Interviewer: The target is antitoxin igA-2, with this sequence: MSKILAEIHQEVQGLHRAGFVDDVTMRTFDMLCLRPVKQFGPAEIRALRERENVSQPVFALYLNVSKKAVQKWERGEAQPNSAAMKLLSLVERNGLQILA

The starting minibinder is: SLARKRRAIQSLVRLAIKAALSSEEPEEIIAPLIDIGEKSVIARARKRGKSPAEAVALHRGLLAETIRRRDEGRAGEVDPDRDTAEFLRRLDQ

Designer: All structures and binding changes here are computed predictions, not measurements.

Interviewer: What does Ile29Leu/Pro32Leu do in the binder's second helix?

Designer: It is computed to be favorable and becomes the parent, the design that further mutations build on. Leu29 keeps target Ile8 and Leu32 while trading Leu5 for Phe29. Binder Leu32 retains proline's contact with target Phe29 and adds Thr28. Fuller hydrophobic packing or removing a helix-disrupting proline could explain the gain.

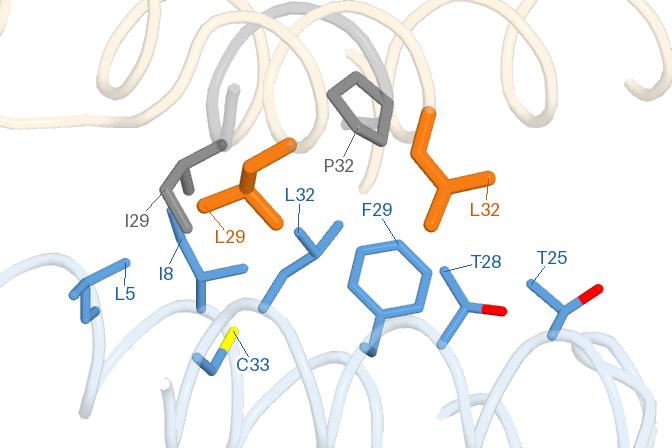
Ile29Leu/Pro32Leu, with old side chains gray, new ones orange, and target residues including Ile8, Thr28 and Phe29 blue. Dashes in these pictures mark polar contacts in a single prediction; the text counts only contacts that most of the models share.

Interviewer: What about Lys5Val/Glu24Leu/Leu32Lys?

Designer: That variant is expected to be a much weaker binder, and has no reliable bound structure. In the parent, Lys5 meets target Phe20, Glu24 meets target Lys86, and Leu32 covers target Thr28 and Phe29. Putting a charge into that last patch is one plausible cost.

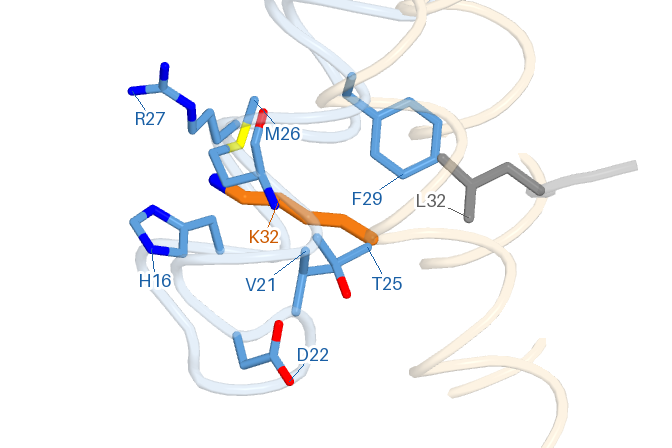
Leu32Lys overlaid on the parent's pose, near target Thr25 and Phe29.

Interviewer: And Leu15Trp/Leu33Phe/Ile36Val?

Designer: It is computed to be strongly unfavorable. The parent's Leu15 and Leu33 converge from the two helices on target Ile8, while Ile36 lies against target Thr25 and Phe29. Two aromatic rings may overcrowd this region, though the variant's placement is too uncertain to tell.

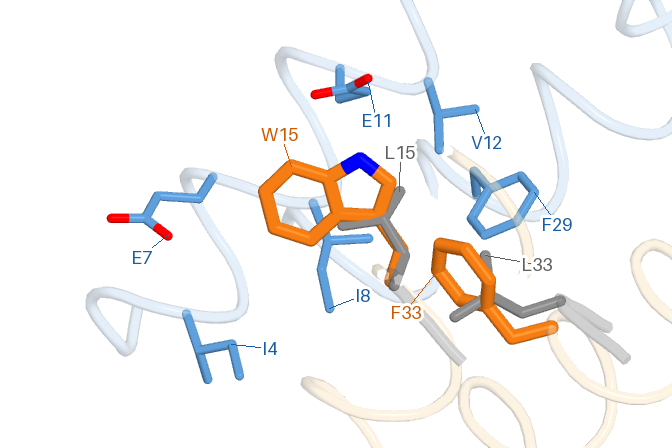
Leu15Trp/Leu33Phe with target Ile8, Glu11 and Phe29.

Interviewer: How does Glu25Tyr/Leu29Ile fare?

Designer: The pair is expected to reduce affinity. In the binder's loop, Tyr25 keeps target Ile4 and swaps Leu5 for Ile8, while Ile29 gives up target Ile8 for Leu5. Binder Arg14 also loses its salt bridge to target Glu7. Leucine's shape may suit position 29 better, but either mutation could be responsible.

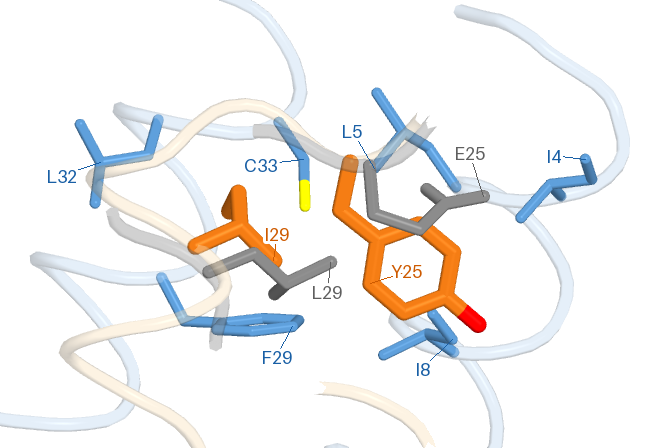
Glu25Tyr/Leu29Ile near target Ile4, Leu5 and Ile8, with the parent overlaid on the new pose.

Interviewer: What happens with Ala19Phe/Leu29Ile?

Designer: A much weaker binder is expected, with no dependable docking arrangement. The parent's Ala19, in the first helix, only grazes target Ile8. Phenylalanine may not fit there, and the change at 29 could further disturb packing around that same target residue.

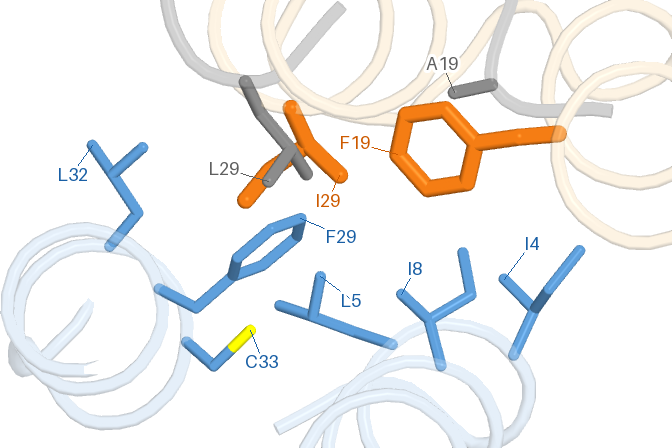
Ala19Phe/Leu29Ile with target Ile4, Ile8 and Phe29.

Interviewer: And Leu12Tyr/Glu24Asn/Ile36Tyr?

Designer: This is computed to be unfavorable. Tyr12 stays against target Leu15 and hydrogen-bonds to the target's Phe20 backbone. Tyr36 hydrogen-bonds to target Thr25 but leaves Phe29, Asn24 loses target Lys86, and binder Arg14 loses its salt bridge. New hydrogen bonds must compete with water, and may not repay those losses.

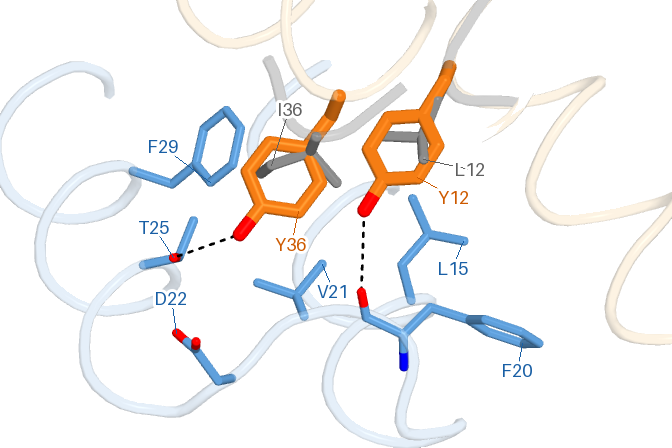
Leu12Tyr/Ile36Tyr with target Leu15, Phe20, Thr25 and Phe29.

Interviewer: What about Ser11Ile/Ala20Ile/Ile36Ser?

Designer: It is expected to enhance affinity greatly, and becomes the parent. Where Ser11 only brushes target Glu11 and Leu15, Ile11 packs against both. Ile20, like the alanine it replaces, has no consistent target contact, and Ser36 gives up most of the packing on target Thr25 and Phe29. The added nonpolar surface at 11 is a likely contributor, though its effect is not isolated.

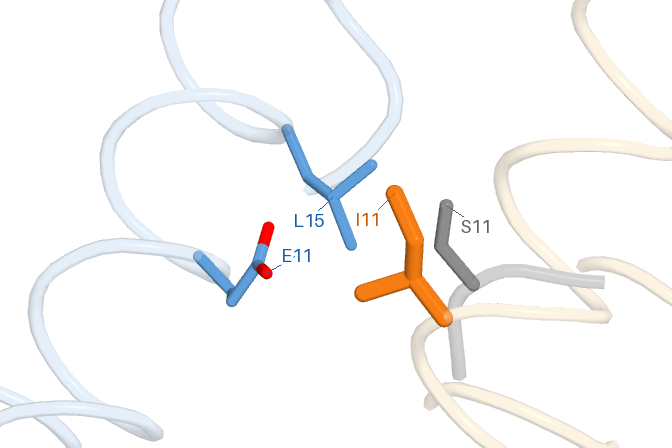
Ser11Ile with target Glu11 and Leu15.

Interviewer: How does Arg4Tyr/Glu25Met/Leu29Lys compare?

Designer: It is computed to be highly unfavorable, and no credible complex emerges. The parent's Leu29 nestles among target Ile8, Phe29, Leu32 and Cys33, where burying a lysine is probably costly. The variant also replaces Arg4, which hydrogen-bonds to the target's Ala18 backbone, and Glu25, which rests on target Ile4 and Leu5.

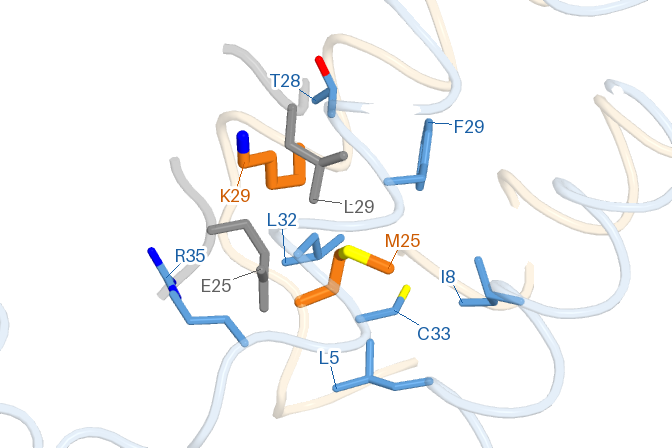
Glu25Met/Leu29Lys with target Leu5, Ile8, Phe29 and Leu32.

Interviewer: And Lys18Thr/Ser22Ile/Ser36Arg?

Designer: These are expected to reduce affinity sharply. Thr18 loses lysine's salt bridge to target Glu7 and its packing on Ile4, and binder residues 11, 15 and 25 also shed contacts. Ile22 settles onto target Ile4, while Arg36 reaches target Thr25, Phe29 and the Phe20 backbone, but these gains apparently cannot compensate.

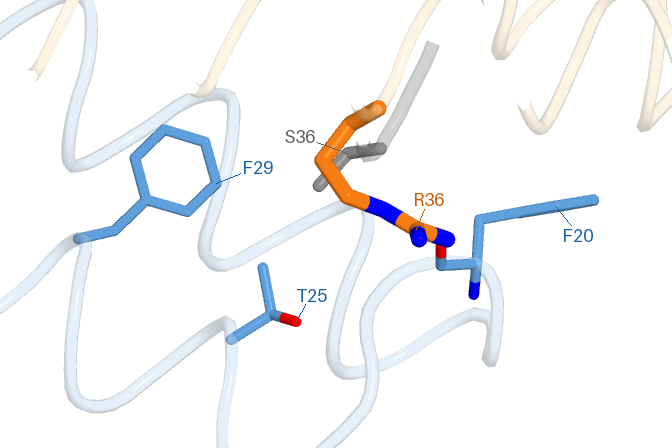
Ser36Arg with target Phe20, Thr25 and Phe29.

Interviewer: What does Arg4Met/Glu24Val/Leu29Glu do?

Designer: It is expected to be a far weaker binder, with its position on the target unresolved. Glu24 has no steady partner in this parent, so suspicion falls on the others: methionine cannot donate arginine's side-chain hydrogen bond, and Glu29 would bring a carboxylate into the target's hydrophobic patch.

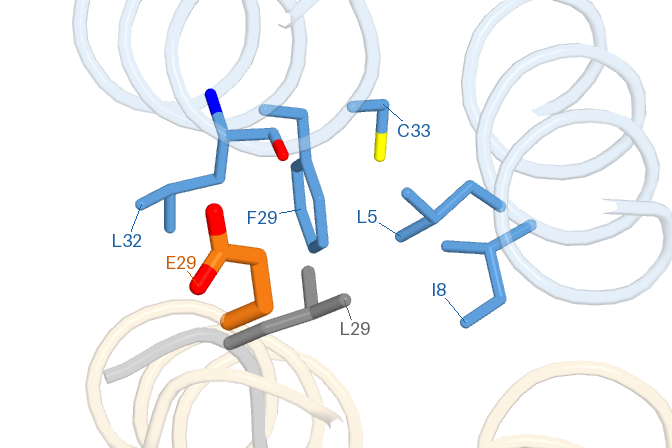
Leu29Glu overlaid on the parent's pose, near target Ile8, Phe29, Leu32 and Cys33.

Interviewer: What about Leu15Lys/Ala19Ile in the first helix?

Designer: The pair is computed to be unfavorable. Lys15 keeps leucine's packing on target Ile8 and Glu11 and forms salt bridges with target Glu7 and Glu11. Ile19 reaches target Ile4 and Ile8. However, binder Arg14 loses its own bridge to Glu7, so lysine may largely displace an existing interaction while paying to shed water.

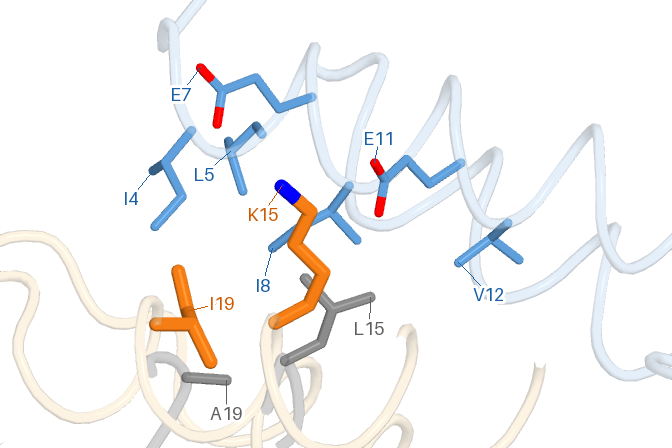
Leu15Lys/Ala19Ile with target Ile4, Glu7, Ile8 and Glu11.

Interviewer: And Leu12Pro/Glu28Gly?

Designer: A large reduction in affinity is expected, and the bound arrangement is uncertain. The parent's Leu12 touches target Leu15, and its Glu28 touches target Leu32. Both sit in helices, which proline and glycine tend to destabilize, so the damage may extend to the binder's fold.

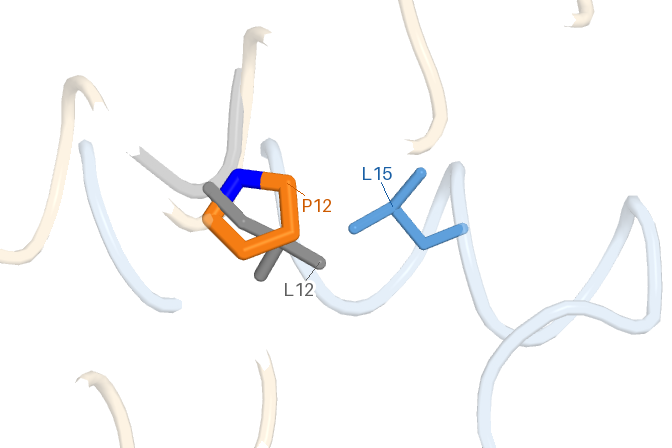
Leu12Pro with target Leu15.

Interviewer: How does Ala8Leu/Glu28Ile/Leu32Glu fare?

Designer: It is computed to be very unfavorable, and cannot be placed reliably. In the parent, Ala8 sits against target Phe20, and Leu32 spans target Thr25, Thr28 and Phe29. Crowding at 8 or charge at 32 could be responsible, and the part played by Ile28 is unknown.

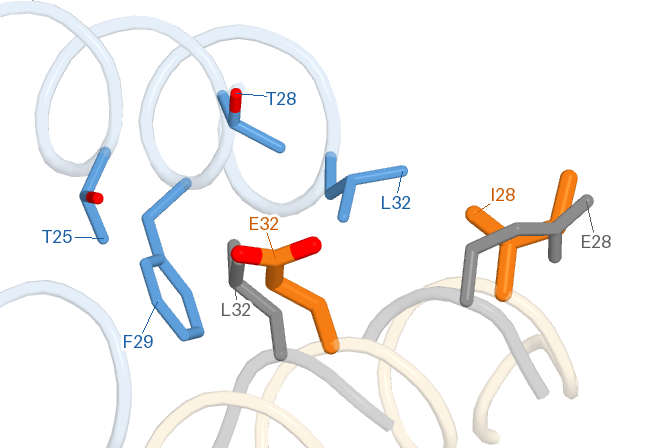
Glu28Ile/Leu32Glu with target Thr25, Thr28, Phe29 and Leu32.

Interviewer: What happens with Ala8Val/Ser36Phe?

Designer: This variant is expected to be a much weaker binder. Val8 keeps target Phe20 and adds Leu15. Phe36 turns to target Val21, away from serine's light contacts, and binder Leu32 loses target Thr25. Extra bulk may strain the fit, but the contacts do not explain so large a drop.

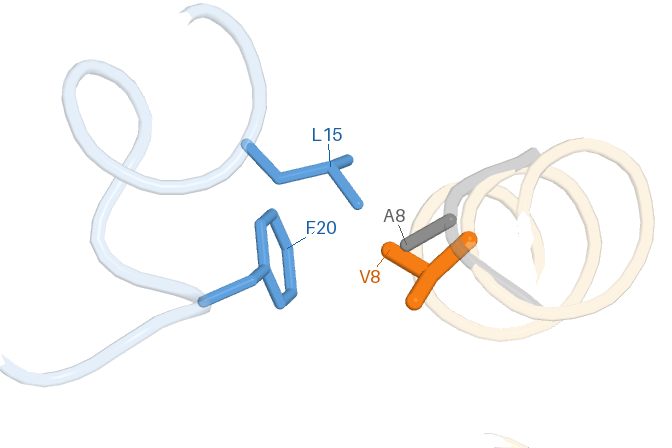
Ala8Val with target Leu15 and Phe20.

Interviewer: And Arg4Glu/Leu29Asp?

Designer: It is expected to reduce affinity steeply, leaving no trustworthy pose. Glu4 cannot replace arginine's hydrogen bond to target Ala18, and Asp29 would put a charge among nonpolar target side chains. Each variant with a charge at 29 also replaces Arg4, so the two costs cannot be separated.

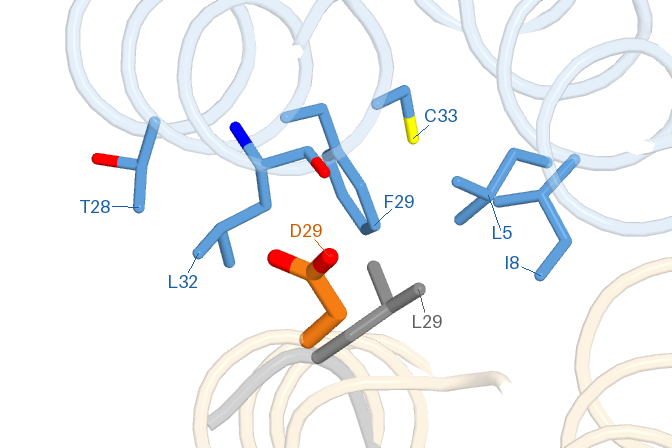
Leu29Asp overlaid on the parent's pose, near target Ile8, Phe29 and Leu32.

Interviewer: What about Glu24Asp/Glu28Arg?

Designer: That is computed to be roughly neutral, so the parent stays. Asp24 only skims target Arg93, where glutamate has no steady contact. Arg28 leans on target Leu32 just as Glu28 does, suggesting that the side chain's carbon stem matters more here than its charge.

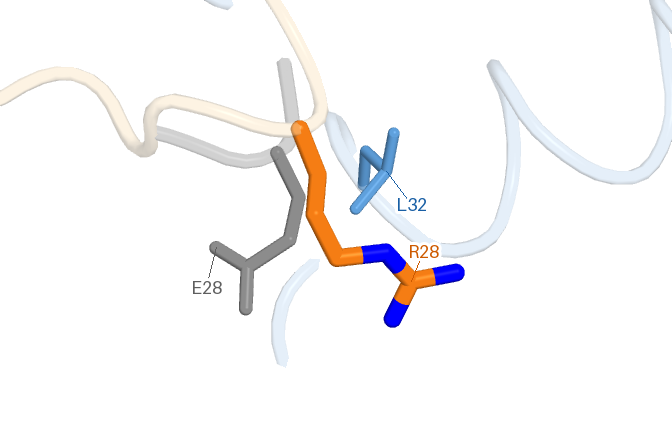
Glu28Arg with target Leu32.

Interviewer: How does Glu25Val/Ser40Val compare?

Designer: It is expected to be a stronger binder, and is carried forward as the parent. Val25 keeps target Ile4 and trades Leu5 for Ile8. In the second helix, Val40 reaches target Phe20, which serine does not engage. Binder Glu24 also gains a hydrogen bond to target Ser2. Both valines plausibly help by covering hydrophobic surface.

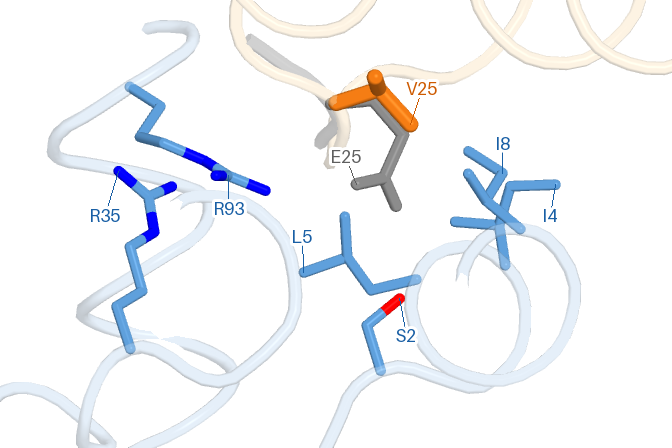
Glu25Val with target Ser2, Ile4, Leu5 and Ile8.

Interviewer: And Arg4Tyr/Glu24Pro?

Designer: Predicted affinity is essentially unchanged, and the parent is kept. Tyr4 holds target Phe20 but loses the Ala18 hydrogen bond. Pro24 meets target Gln39 in place of Ser2, Lys86 and Arg93, and binder Val25 leaves target Ile4 and Ile8. The contacts do not explain why these losses are tolerated.

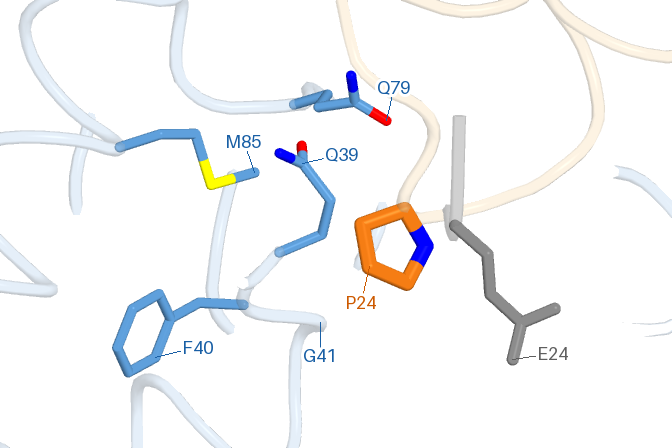
Glu24Pro near target Gln39 and Phe40, with the parent overlaid on the new pose.

Interviewer: Which design ranks highest overall?

Designer: The one carrying Ser11Ile/Ala20Ile/Glu25Val/Ile29Leu/Pro32Leu/Ile36Ser/Ser40Val. It is expected to be a far stronger binder than the start, and its interface is confidently predicted. Its sequence is: SLARKRRAIQILVRLAIKAILSSEVPEELIALLIDSGEKVVIARARKRGKSPAEAVALHRGLLAETIRRRDEGRAGEVDPDRDTAEFLRRLDQ

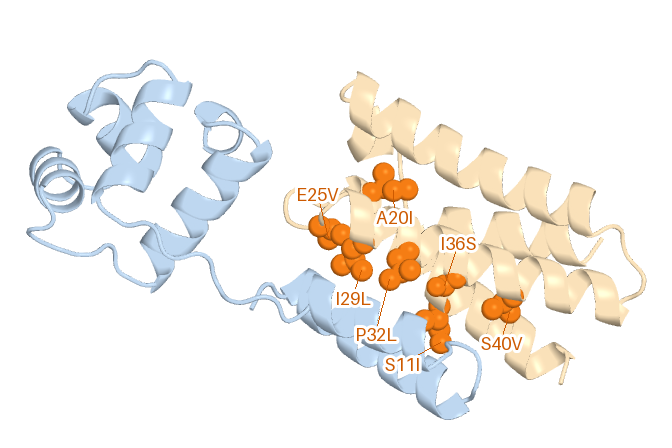
The final complex, with the target pale blue, the binder pale orange, and side chains that differ from the start as orange spheres.

Interviewer: What does this target want from a binder?

Designer: The predictions favor hydrophobic coverage with polar contacts alongside, though each position's preference is inferred from combined mutations. In the binder's first helix, that means a small Ala8 against target Phe20, Ile11 and Leu12 against target Leu15, and leucine at 15 against target Ile8. Positively charged Arg14 and Lys18 pair with target Glu7, and position 4 covers target Phe20 with arginine or apparently tyrosine.

In the binder's loop and second helix, they favor valine at 25 against target Ile4 and Ile8, leucines at 29, 32 and 33 around target Phe29, and valine at 40 against target Phe20. Serine suffices at 36, and 24 and 28 tolerate some change. The predictions argue against charges at binder positions 15, 29 and 32, larger residues at 8, aromatic rings at 15, 19, 33 and 36, losing Lys18, and proline or glycine within the contacting helices.